Student: The target is a bacterial HigB family toxin from a type II toxin-antitoxin system.

Target sequence: MRVFVKKTLRNYWLSHAETKSQLDSWYKVAVKSEWKNPHDIKAMYPKASIIANNRVVFDIVGGNYRLIVKFNYEFGWAFIRFIGTHSEYNNIDATEI

Starting minibinder: MLELVEEWVSLVAKSKHGKEARKLLKKMLDTAEADHAARGEDPDEADYEKVFKAAIEEIKAMD

Folding the sequences together gives this model.
């Protein structure tokens, strides 16, 4: 997948160091993967939530953090929409952010 | 940026030049990333918003 953009993840883990290992690992897996549908993602990330508007929610650091990614499977694109704490996640609409 | 992406995708879906426009965007994205790498910069620091703006103009010119 082409990920738009690693800088969003890197800036977050620079200020939230406990997220670095799993966010960097997610990025490395994503750029090497050719996910064609949500099932391909769910096979690698069984705890991920498939939601409306081509979005998937990933649990980071035991679910203390949430990563929301919007996918275009036709073009092989992944757009980073949100990275934040579980508390911050509860205050947003994951399908529209 | 996502608004620009969605506009480009919509234009490609409606265009009779959609296959050509897809190839051009891929080349533009690859070039922008390579230009950053050639300067010793991180390739994913490329200005993707500028790329999608230009790609929208290119497909409109094709039609």

Tutor: All structures and outcomes here are computed predictions, with no experiment to confirm them.

Student: What does Val5Ile, in the binder's first helix, do?

Tutor: It is expected to hurt, so valine stays. Both side chains rest against the target's Trp77 and Phe79, but with isoleucine, binder Met1 loses Phe79 and binder Glu45 loses its salt bridge to target Lys7. The added bulk may shift how the binder sits.

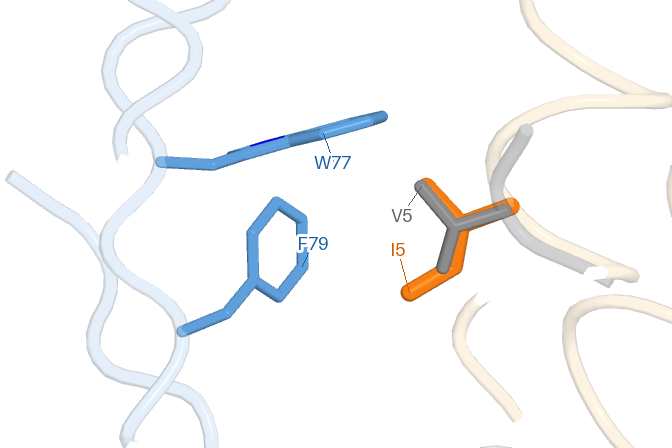
Val5Ile beside target Trp77 and Phe79, with the old side chain gray, the new one orange and target residues blue. Each close-up shows one of several predicted models, with close polar atoms joined by dashes; some don't hold up in repeat predictions, and the text doesn't count them.

Student: How about Glu33Met/Phe52Pro, in the second and third helices?

Tutor: The pair ranks far lower and is dropped. Glu33 normally forms a salt bridge with target Arg2, while Phe52 lies against target Phe4 and Trp77. The edited binder cannot be placed reliably on the target. Proline removes an aromatic ring and tends to break helices, making it a plausible cause, but this step cannot separate the edits.

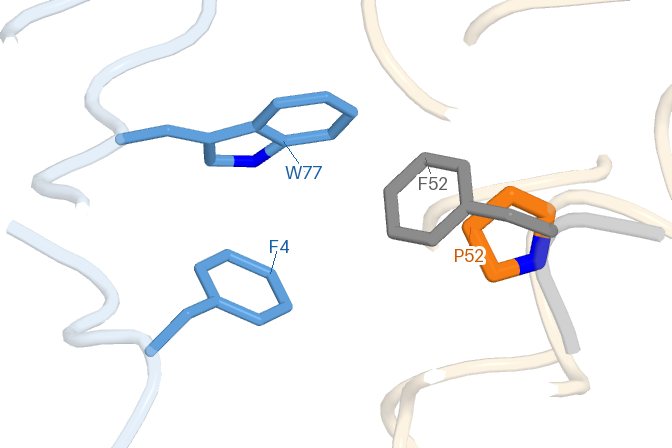
Phe52Pro with target Phe4 and Trp77.

Student: And Leu29Met, in the second helix?

Tutor: That is predicted to diminish binding, so leucine remains. Either residue touches target Arg2 and Phe4. Elsewhere, binder Asp42 switches its salt bridge from target Arg10 to Lys6, binder Asp44 meets target Tyr27, and binder Glu45 loses its bridge to Lys7. Branched leucine may fit this spot better than flexible methionine.

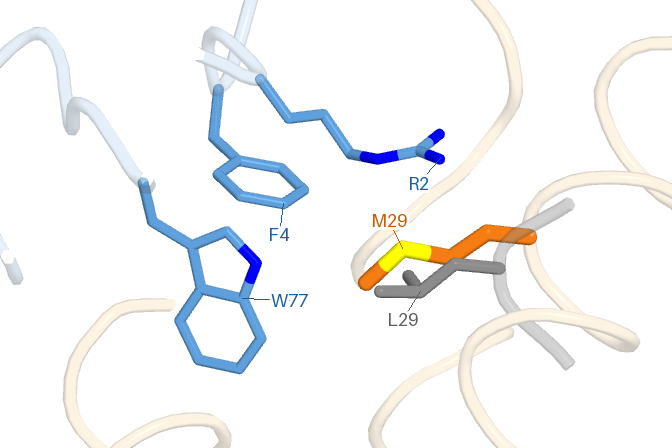
Leu29Met near target Arg2, Phe4 and Trp77.

Student: What happens with Arg22Gln, in the same helix?

Tutor: The rank hardly moves, and the edit is not kept. Glutamine gives up arginine's salt bridge to target Glu74 but still leans on target Phe75, which suggests that this charge pair contributes little.

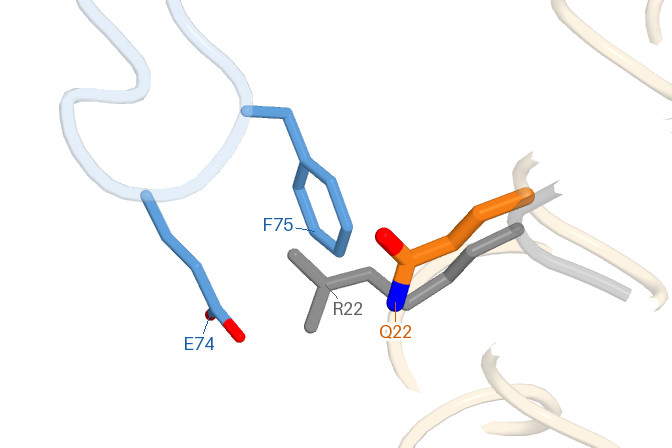
Arg22Gln alongside target Glu74 and Phe75.

Student: Back in the first helix, how does Val5Phe fare?

Tutor: It ranks lower than the running best. Phenylalanine keeps valine's partners, target Trp77 and Phe79, and also reaches Asn72 and Phe75. Meanwhile, binder Trp8 loses Trp77 and binder Leu29 gains it. The ring may crowd its neighbours, so touching more of the target need not mean fitting better.

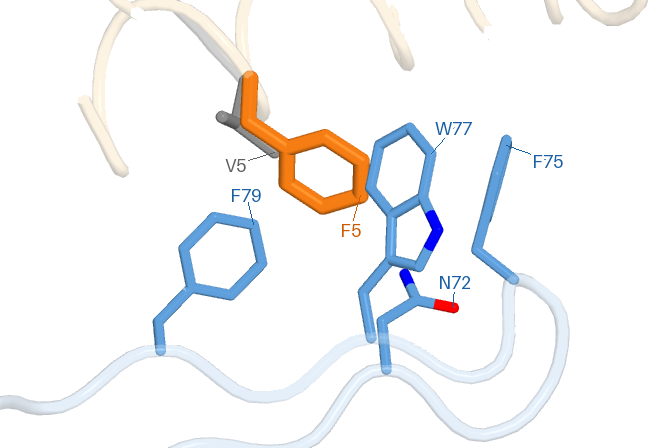
Val5Phe among target Asn72, Phe75, Trp77 and Phe79.

Student: What about Val5Tyr/Asp30Trp, across the first two helices?

Tutor: Together they are expected to hurt badly. Tyrosine retains target Trp77 and Phe79 and adds a hydrogen bond to Asn72. Tryptophan gives up Asp30's salt bridge to target Arg2 and finds no lasting partner. Binder Leu29 also loses target Phe4, and binder Glu45 its bridge to Lys7. Crowding at position 5 and the lost charge could both contribute.

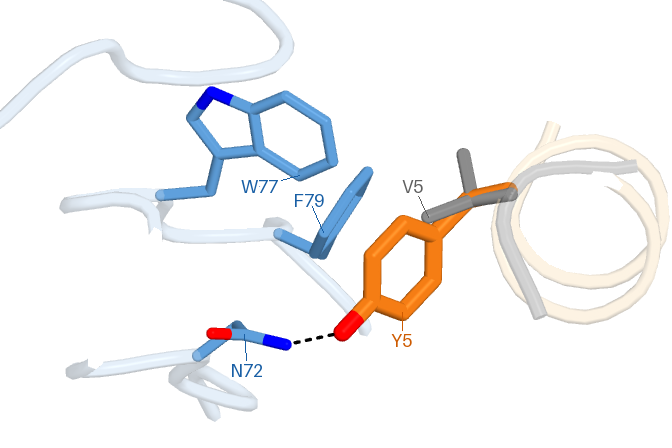
Val5Tyr with target Asn72, Trp77 and Phe79.

Student: What comes of Asp44Leu, in the loop before the third helix?

Tutor: It is predicted to diminish binding, and aspartate stays. Aspartate touches target Lys6, whereas leucine meets target Tyr27. Binder Leu29 again loses Phe4, and the bridge from binder Glu45 to Lys7 breaks. A greasy residue may reposition a loop that faces positively charged side chains.

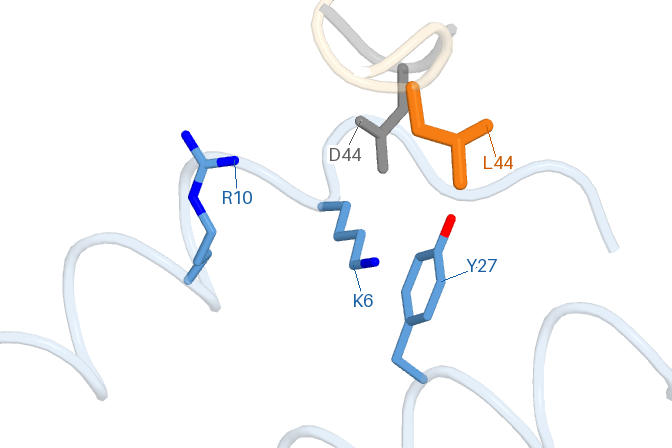
Asp44Leu near target Lys6, Arg10 and Tyr27.

Student: And Leu25Met/Glu45Asp, in the second and third helices?

Tutor: They rank about level with the running best, and neither is adopted. Methionine covers target Trp77 as leucine does. The shorter aspartate keeps Glu45's salt bridge to target Arg10 but no longer reaches Lys7. Each edit preserves its side chain's character, which may be why the pair is tolerated.

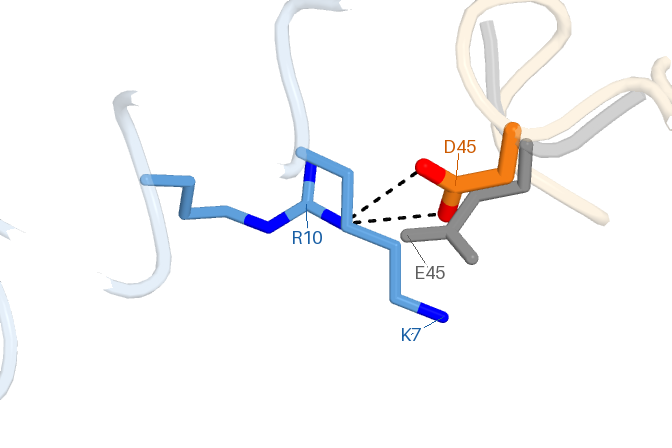
Glu45Asp beside target Lys7 and Arg10.

Student: How does Tyr48His, in the third helix, compare?

Tutor: It makes no appreciable difference, so the starting design is still the running best. Tyrosine contacts the target's Phe4 and Val5, while histidine holds only Phe4. A smaller ring seems sufficient here.

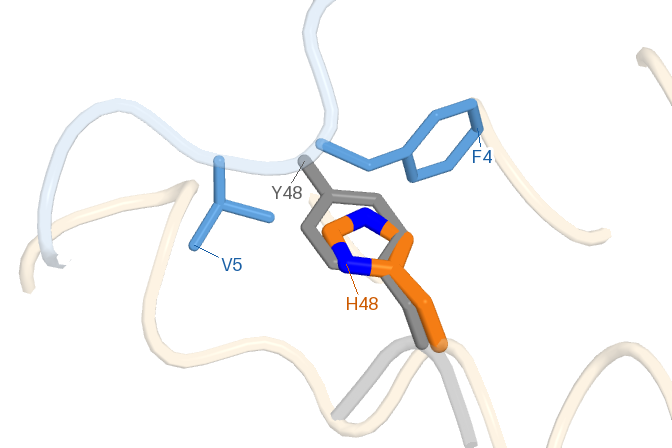
Tyr48His with the target's Phe4 and Val5.

Student: What about Trp8Phe/Asp63Asn, in the first helix and at the binder's C-terminus?

Tutor: This pair is predicted to boost binding and becomes the running best. Trp8 touches target Phe75 and Trp77. Phenylalanine keeps Trp77, and binder Val12 now meets Phe75. Binder Asp44 loses target Lys6, and binder Glu45 its bridge to Arg10. Position 63 has no stable target contact either way. The smaller ring may let the helix settle against the aromatic patch, though neither edit is tested alone.

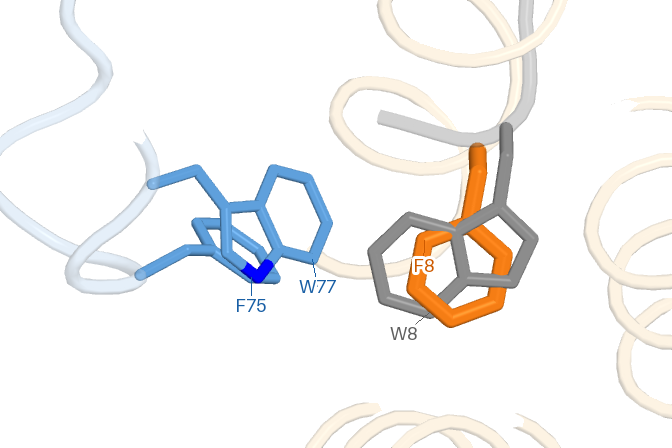
Trp8Phe next to target Phe75 and Trp77.

Student: With those edits carried forward, what does Leu29Met do?

Tutor: Once more it ranks lower and is set aside. Methionine touches target Arg2 and Phe4 just as leucine does, so the contacts don't explain the drop. Getting the same outcome in both backgrounds suggests that leucine's shape matters.

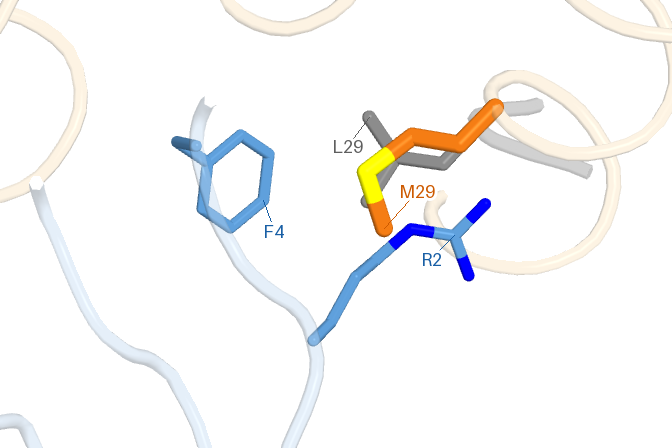
Leu29Met against target Arg2 and Phe4.

Student: And Glu20Lys, a charge reversal in the second helix?

Tutor: Predicted binding is essentially unchanged, and glutamate stays. Neither residue engages the target consistently, which probably explains the tolerance. Binder Asp44 regains target Lys6, with no evident benefit.

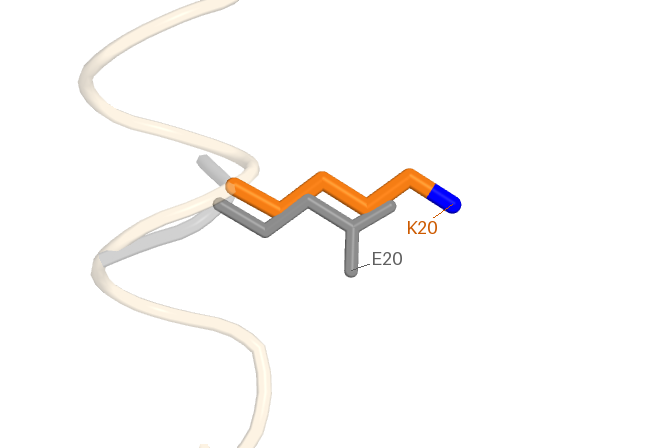
Glu20Lys, with no target residue near enough to draw.

Student: How about the same swap in the third helix, Glu45Lys?

Tutor: Here it is expected to hurt. In the running best, Glu45 lies against target Lys7 and forms a salt bridge with it, while lysine makes no lasting contact. Target Lys7 and Arg10 probably repel another positive charge, consistent with aspartate being tolerated here earlier.

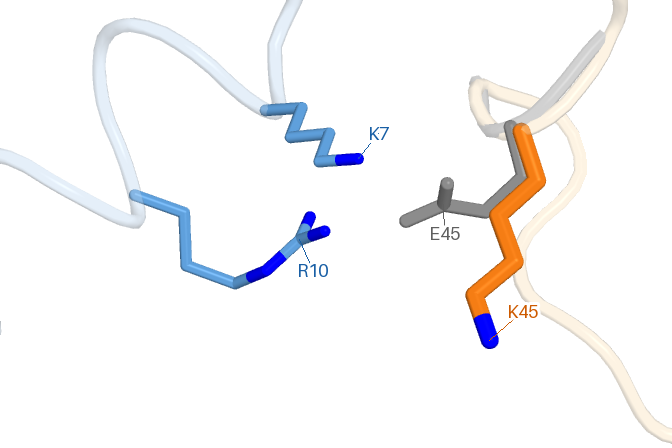
Glu45Lys near target Lys7 and Arg10.

Student: What follows from Val9Asn/Glu33Trp, in the first and second helices?

Tutor: The design ranks much lower and is discarded. Val9 sits against target Phe75 and Trp77, whereas asparagine only grazes Asn72 and Phe75. Tryptophan touches target Arg2 but cannot replace Glu33's salt bridge. Binder Phe8 and Val12 lose their aromatic partners, and binder Arg22 loses a hydrogen bond to the backbone of target Glu74. New contacts from binder Leu29, Asp42 and Glu45 don't compensate. A polar residue may loosen the first helix from the hydrophobic patch, but either edit could be responsible.

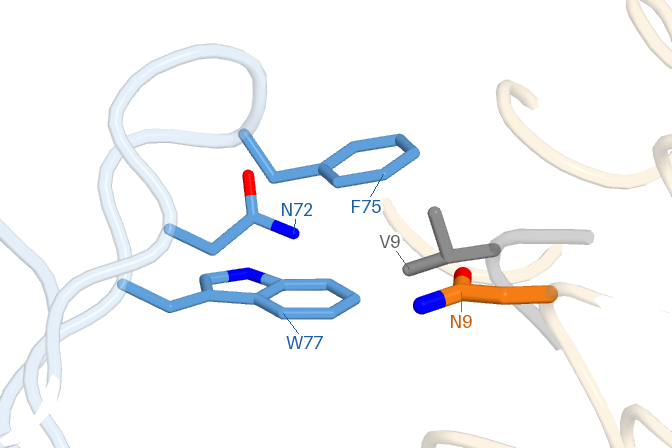
Val9Asn with target Asn72, Phe75 and Trp77.

Student: What does His36Phe, in the second helix, do?

Tutor: It is expected to help, and it joins the running best. Neither ring has a steady partner on the target, and binder Asp44 loses its contact with target Lys7, including a backbone hydrogen bond, and a salt bridge to Arg10. The contacts don't account for the gain. Phenylalanine might steady the binder's own fold, but that is conjecture.

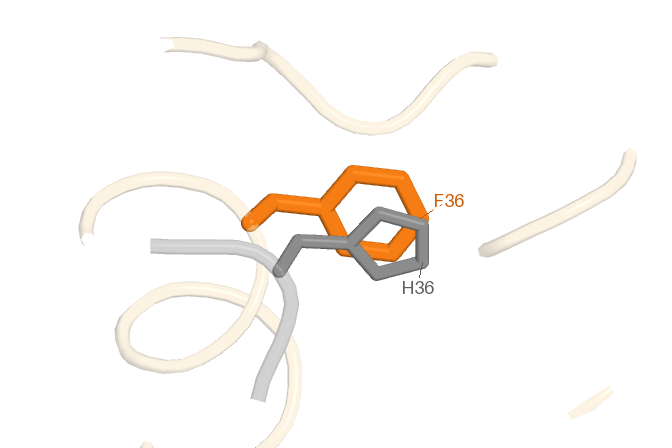
His36Phe, with no target residue close enough to show.

Student: And Glu33Arg, in that same helix?

Tutor: It ranks about the same, so glutamate is retained. The salt bridge to target Arg2 gives way to two positive charges close together, while binder Glu45 gains contact with the target's Val5. The bridge therefore looks dispensable, and its loss alone is unlikely to explain the large drops in the paired edits involving position 33.

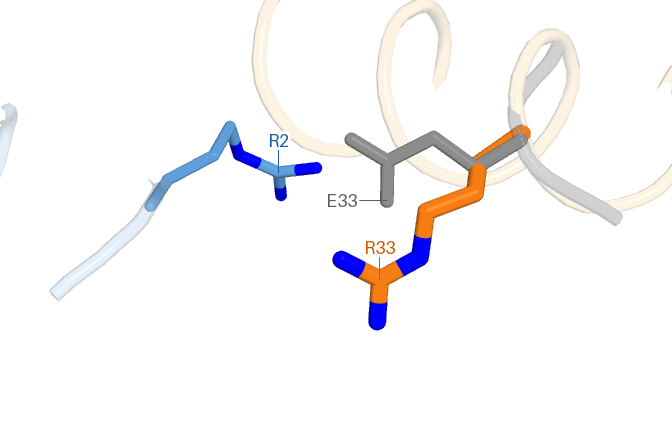
Glu33Arg beside target Arg2.

Student: Which design is best overall?

Tutor: The one carrying Trp8Phe/His36Phe/Asp63Asn. It ranks far higher than the start, and its interface is predicted with confidence.

Final sequence: MLELVEEFVSLVAKSKHGKEARKLLKKMLDTAEADFAARGEDPDEADYEKVFKAAIEEIKAMN

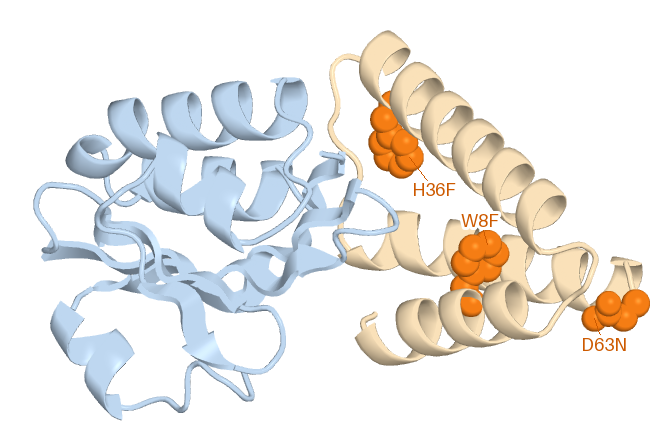
The final complex, with the target pale blue, the binder pale orange and the side chains from Trp8Phe/His36Phe/Asp63Asn as orange spheres.

Student: So what does this target want from a binder?

Tutor: The predictions favor a closely fitted hydrophobic face over the target's Phe4, Phe75, Trp77 and Phe79. From the binder's first helix, Leu2, Val5, Phe8, Val9 and Val12 together cover the last three, while binder Met1, Leu25, Leu29, Tyr48 and Phe52 cover Phe4 and Trp77. Size and shape appear to matter. Valine ranks above isoleucine and phenylalanine at position 5, leucine ranks above methionine at 29, and position 48 accepts histidine. Phenylalanine is favored at 8, at least alongside Asn63, and also at 36, away from direct contact.

Around that face, the binder's acidic residues meet the target's basic ones, with Asp30 pairing with Arg2 and Asp42 with Arg10. The predictions favor keeping Asp44 and an acid at 45, whereas the salt bridges from binder Arg22 and Glu33 each seem optional. They argue against extra bulk at 5, leucine at 44 and lysine at 45. On the less direct evidence of paired edits, they also discourage proline at 52, a polar residue at 9 and tryptophan at 30 or 33.